The target, an HNH domain-containing protein (possibly a single domain of it): MFSVVRPPAFPKSLTTSTKDYRAADVVEALQTIFFSKCYLCERKGISDVNIEHRDPHEGDLVKKYDWDNLFYSCVRCNGIKSNIHKDILDCCQSLDVAQAIELHCPIVNNDDHKVVVKVGNLGSNHEIESTIRLLDQCFNDTNTALKGISRHTLIKQIQRYQTKLLMIKDELLDDSLILTTSEKNLRIEKLKAMCDPEFPFSAFWKWYITRDVDLSKIVGNVF

The starting design, a 64-residue minibinder: SGSFTELDKLLEFKSPNETVKEREERKAKAEKVILELMAEMAAAGSSSPAERERLKQLIMVLFD

Structure prediction before any mutation:
């Protein structure tokens, strides 16, 4: 998960007598706020966009059209969350949700090698634990009846970026390479760019760097 | 400087059927502009929000 800032202005389609949370202005505003990423799995450039209700509305019209309750999601994660997962962290609030929840992608892409989802550096509370249960399903559920991309396809996309991180790490740590100051600094800036909230799966790269003995010293704090 | 024009060209001509060679050429051009921007920022001793955003956008091209 990644933190975002919701601007004070909100789309006009939520104020008209014919309220429409799926209107183009609502979708465009959410896409901008969430950097075109699913707010749960961080997959970017999704063609299967859903407007997700963080607090399930279950027929409550106030919740259904509440701008602060509308989030940018892929079909897979929206289906997993449904009305089952409640009391999850609000990534629009001041808590750094990336620091709250630790994520690690497996090297092997099969059903037995799970994405690790656990309590990060901010301690545990009800909302953090509820969010961990949701994200564990978002990354690890193999149910073929779910709409959207499969778990295998999701992990494959995450692993593409993990490979790029590992190549940068190898170049920084290879004792047989002599890097100029410029070449070293560019590699550090690449790692920092991977941690930017706009980058796909950014929380994974923040946690990799934070936990890696070598990269944590080279890059420093990414939170 | 002409760096803004180079950024626009690099972002604008992202073909969906890009060859391996075309991708590597686009990345090499982006890296060159990144190194120039980093040298300008180092010489200035600071950076504006606009310069940091431009640096980020150019670096993102390297991950294609």

The site was a mostly helical surface of the target, where nonpolar Ile168, Leu186, Ala193 and Met194 lay among charged residues such as Arg160, Lys164, Glu183, Glu189 and Lys190. An adjoining loop supplied Asp196, Glu198 and Phe199. The binder's second helix lay against target Leu186, while its third helix reached across Lys190 and the loop.

All structures and outcomes here came from computation, and none was measured in an experiment. Each step mutated the best design so far, called the template, and was ranked against it.

The first step changed binder isoleucine 34 to valine, and the design ranked about the same. Both side chains, on the second helix, only grazed target Leu186, so removing a methyl group probably cost little. The starting design remained the template.

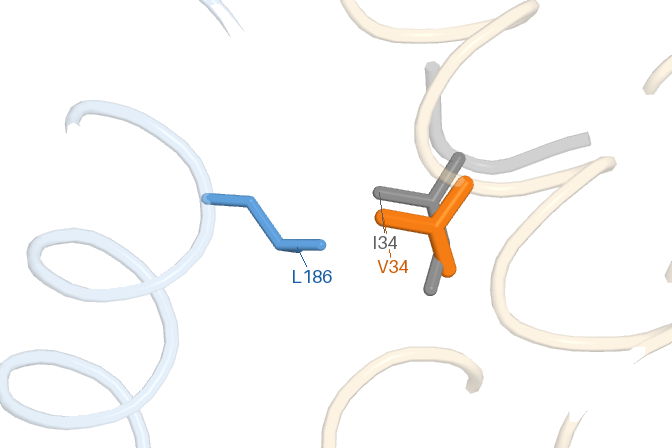
Isoleucine 34 to valine beside target Leu186, with the old side chain in gray, the new one in orange and target residues in blue. Only one of the repeated predictions is pictured each time, with dashes for its possible hydrogen bonds; the text follows the consensus of the predictions, so the two can differ.

Mutating leucine 55 to phenylalanine and glutamine 57 to aspartate, both on the binder's third helix, left the rank essentially unchanged. Phe55 packed against target Glu189, where leucine had made no lasting contact, but Asp57 gave up the glutamine's hydrogen bond to target Glu198. A gain may have offset a loss, although the pair could not show this. Neither mutation was kept.

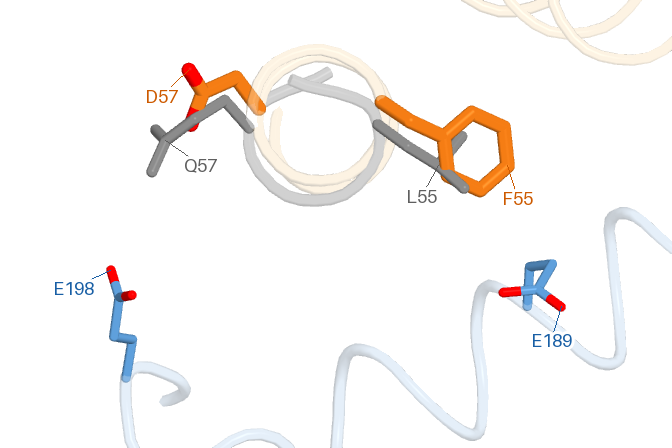
Leucine 55 to phenylalanine and glutamine 57 to aspartate, with target Glu189 and Glu198.

Glutamate 31 to tryptophan, on the binder's second helix, ranked lower. The glutamate had rested on target Leu186, and the larger ring reached Lys190 as well. Elsewhere, binder Leu62 lost its contact with Lys190, and binder Lys56 lost its salt bridge to target Glu198. Making room for the ring may have disturbed more than it added.

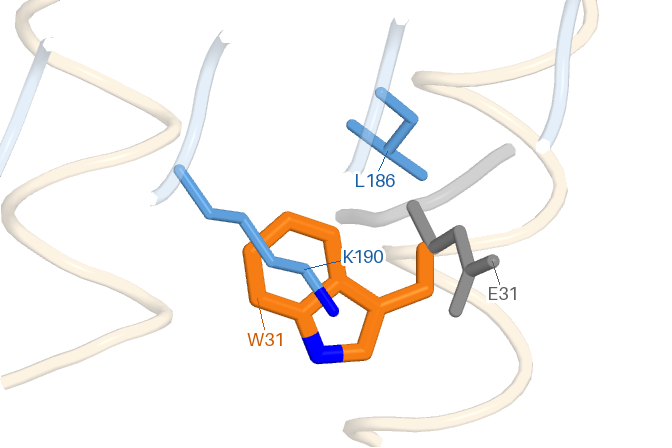
Glutamate 31 to tryptophan, with target Leu186 and Lys190.

With binder isoleucine 34 changed to glutamate, the design ranked far lower. No reliable binding arrangement was predicted, so there were no new contacts to inspect. Since valine had been tolerated, the likely problem was a charge placed beside nonpolar target Leu186. Even a position with little direct contact can be restricted in its chemistry.

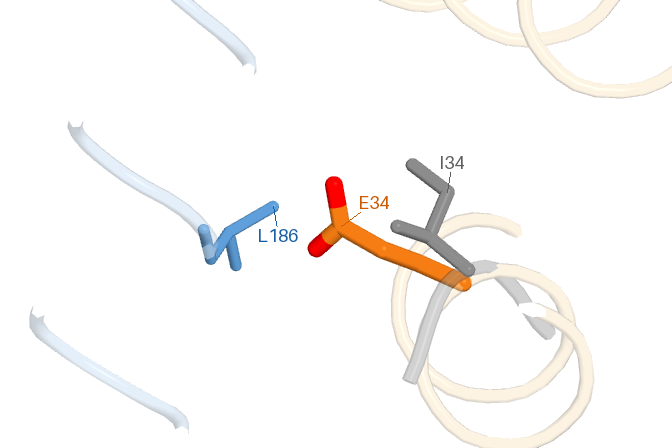
Isoleucine 34 to glutamate, laid onto the template's pose near target Leu186.

The next step combined glutamate 31 to methionine with lysine 56 to tyrosine, and the binder ranked lower. Met31 touched target Leu186 as the glutamate had. On the third helix, Tyr56 spread over target Ala193, Asp196, Glu198 and Phe199 and hydrogen-bonded to the Phe199 backbone, but the lysine's salt bridges to Asp196 and Glu198 were gone. This acidic loop may suit a positive charge better than extra packing, though neither mutation was tested alone.

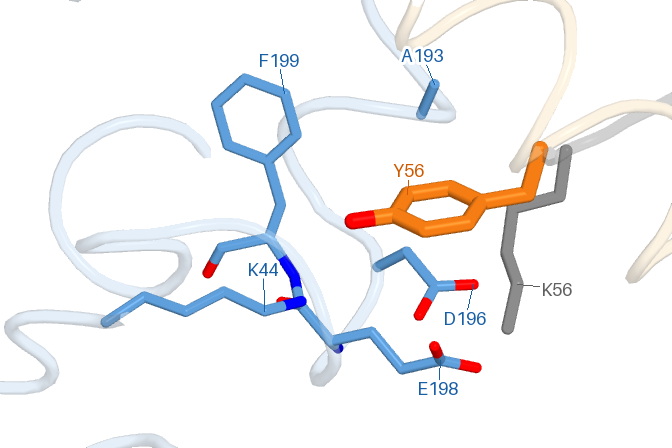
Lysine 56 to tyrosine, with target residues including Ala193, Asp196, Glu198 and Phe199.

Methionine 60 to isoleucine and phenylalanine 63 to aspartate, together on the binder's third helix, lowered the rank. Ile60 preserved the contacts with target Ala193 and Phe199. Phe63 had nestled among target Ile168, Met194, Phe199, Lys164 and Lys190, whereas Asp63 reached only Lys190, forming a salt bridge. The loss of that aromatic packing seemed the likelier cause, since a small charged group is a poor filler for a largely nonpolar pocket, but Ile60 may have contributed.

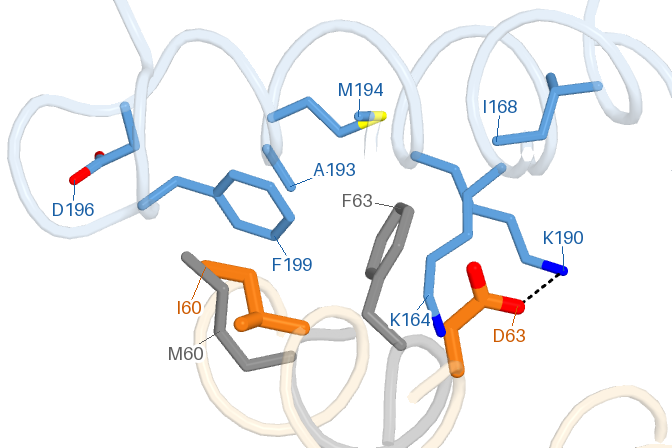
Methionine 60 to isoleucine and phenylalanine 63 to aspartate, with target residues including Lys164, Ile168, Lys190, Ala193, Met194 and Phe199.

Changing binder isoleucine 59 to tyrosine sent the rank far lower. The isoleucine, on the third helix, had lain against target Lys190, whose long hydrocarbon stem can support nonpolar packing. The variant could not be placed on the target with confidence, perhaps because the ring was too large for the space.

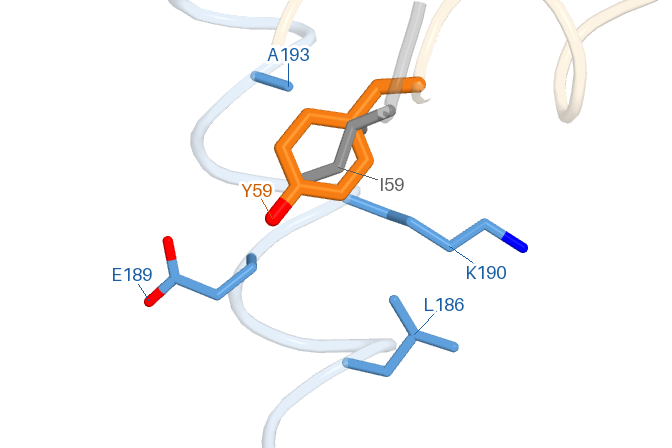
Isoleucine 59 to tyrosine, with target Leu186, Glu189, Lys190 and Ala193.

Leucine 35 to tyrosine, on the binder's second helix, ranked higher. The leucine had touched target Ser182 and Leu186, and the tyrosine kept both while extending to Glu183. Binder Met60 also gained contact with target Glu198. A broad ring with a polar tip plausibly suited this patch, where a nonpolar residue adjoined polar ones. The Tyr35 design became the template.

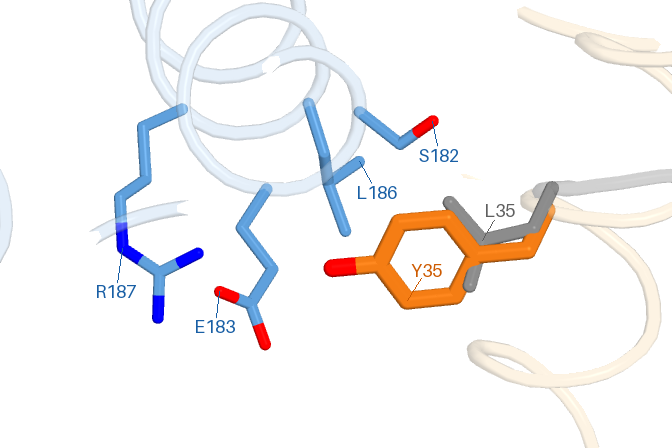
Leucine 35 to tyrosine, with target Ser182, Glu183, Leu186 and Arg187.

On that template, tyrosine 35 to glutamine together with methionine 38 to tyrosine ranked lower. Gln35 only brushed target Leu186 and no longer met Ser182 or Glu183, while Tyr38, a helical turn away, touched target Asn185 and Leu186 just as methionine had. The contacts pointed to lost packing at position 35, without ruling out a cost at 38.

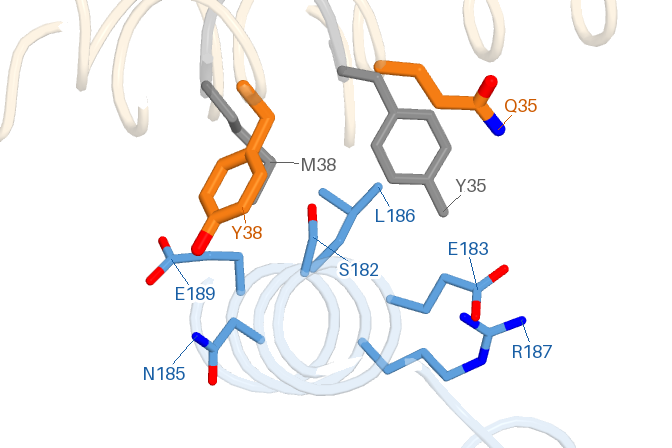
Tyrosine 35 to glutamine and methionine 38 to tyrosine, with target residues including Ser182, Glu183, Asn185 and Leu186.

When binder isoleucine 59 was mutated to glutamate, the design ranked far lower. In this template the isoleucine lay against target Glu189 as well as Lys190, and the variant gave no dependable model of the complex. A carboxylate might have been repelled by Glu189 or been costly to bury. Together with the tyrosine result, this suggested a need for a compact nonpolar side chain.

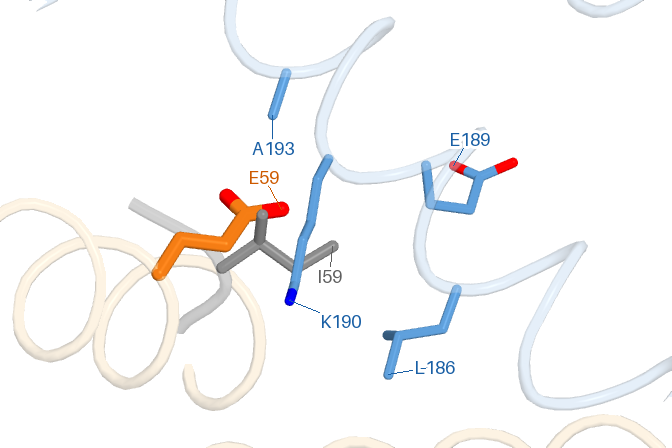
Isoleucine 59 to glutamate, with target Leu186, Glu189, Lys190 and Ala193.

At the binder's C-terminus, aspartate 64 to glutamate made no real difference to the rank. Asp64 had formed backbone hydrogen bonds with target Arg160 and Lys164, which Glu64 scarcely touched. Those bonds at the end of the chain apparently counted for little, and the template kept its aspartate.

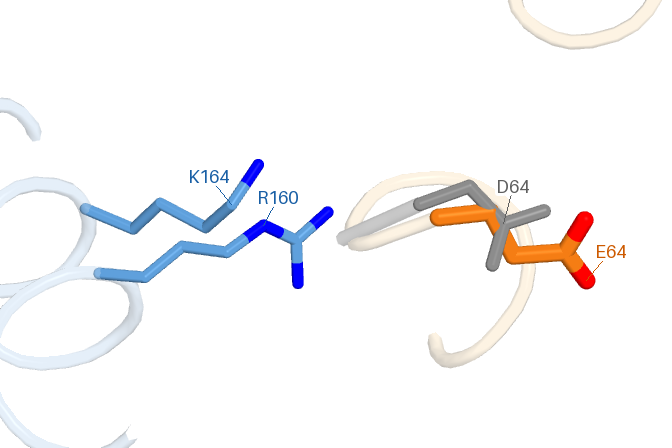
Aspartate 64 to glutamate, with target Arg160 and Lys164.

Binder tyrosine 35 to glutamate ranked far lower. The ring had covered target Ser182, Glu183 and Leu186, and its replacement left no convincing predicted complex. Losing that packing while bringing a negative charge near Glu183 was a plausible explanation.

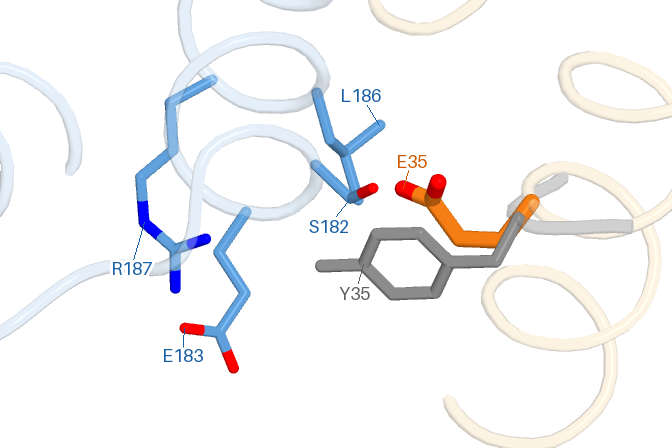
Tyrosine 35 to glutamate, laid onto the template's pose with target Ser182, Glu183, Leu186 and Arg187.

A step on the binder's third helix paired arginine 52 to tyrosine with lysine 56 to tyrosine, and it ranked far lower. In the template, Arg52 formed a salt bridge with target Glu189, and Lys56 did so with Asp196 and Glu198. The variant's position on the target was uncertain. Removing both positive charges from opposite an acidic surface probably hurt, although the share of each mutation was unknown.

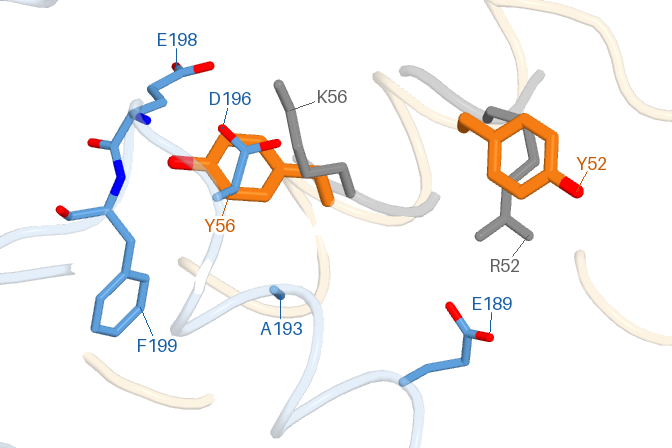
Arginine 52 to tyrosine and lysine 56 to tyrosine, laid onto the template's pose with target Glu189, Ala193, Asp196, Glu198 and Phe199.

Changing binder tyrosine 35 to serine and glutamine 57 to asparagine gave a far lower rank, with no trustworthy arrangement to examine. Serine was presumably too small to replace the ring against target Leu186, and the shorter asparagine may not have reached target Glu198. That hydrogen bond had been lost earlier without a drop in rank, so suspicion fell more on position 35, though both comparisons involved paired mutations.

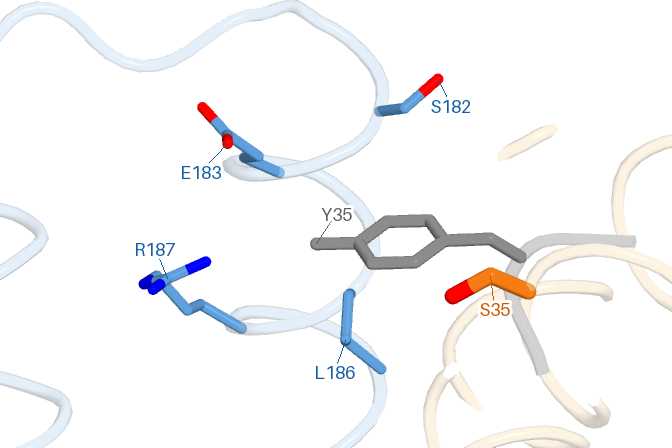
Tyrosine 35 to serine, laid onto the template's pose with target Ser182, Glu183, Leu186 and Arg187.

With leucine 10 changed to valine and methionine 60 to phenylalanine, the binder ranked higher. Position 10, on the first helix, had no persistent contact with the target before or after. Met60 had rested on target Glu198 and Phe199, and Phe60 covered Ala193 as well. A rigid aromatic ring may have fitted this surface better than flexible methionine, but an indirect effect of Val10 could not be excluded. Both mutations entered the template.

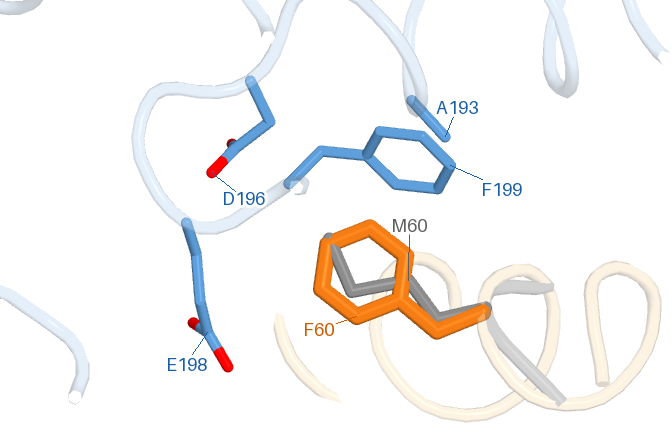
Methionine 60 to phenylalanine, with target Ala193, Asp196, Glu198 and Phe199.

Binder glutamate 31 to aspartate, combined with lysine 56 to glutamate, ranked far lower. No complex could be modelled with confidence. The shorter Asp31 may have lost contact with target Leu186, but the more obvious suspect was the charge reversal at 56, which would turn salt bridges with target Asp196 and Glu198 into repulsion. The template stayed as it was.

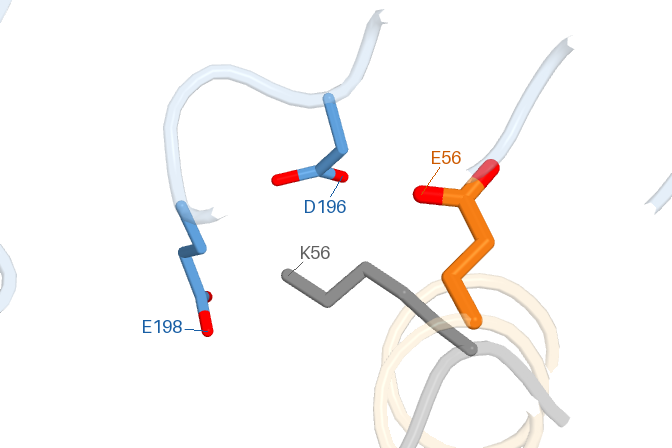
Lysine 56 to glutamate, with target Asp196 and Glu198.

The best design overall carried leucine 10 to valine, leucine 35 to tyrosine and methionine 60 to phenylalanine. It ranked far higher than the starting design, and its interface was predicted with confidence.

Its sequence was: SGSFTELDKVLEFKSPNETVKEREERKAKAEKVIYELMAEMAAAGSSSPAERERLKQLIFVLFD

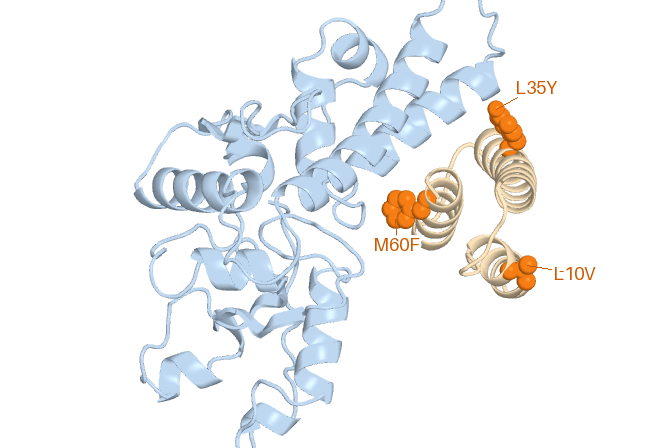
The final complex, with the target in pale blue, the binder in pale orange and the side chains that differ from the start as orange spheres.

For this target, the predictions favored a binder with nonpolar and aromatic packing from two helices, bordered by positive charge facing the acidic residues. On the second helix, that meant tyrosine at 35 over target Ser182, Glu183 and Leu186, with isoleucine or valine at 34. On the third, it meant compact Ile59 against target Lys190. Paired mutations gave less direct support for Phe60 against target Ala193 and Phe199, Phe63 in the pocket by target Ile168 and Met194, Lys56 facing target Asp196 and Glu198, and perhaps Arg52 near target Glu189.

The predictions disfavored glutamate at binder positions 34, 35 and 59, tryptophan at 31 and tyrosine at 59. Designs with a smaller polar residue at 35, aspartate at 63 or no positive charge at 56 also ranked lower, each alongside another mutation. Added bulk appeared most useful where it extended existing packing and left the neighboring salt bridges intact.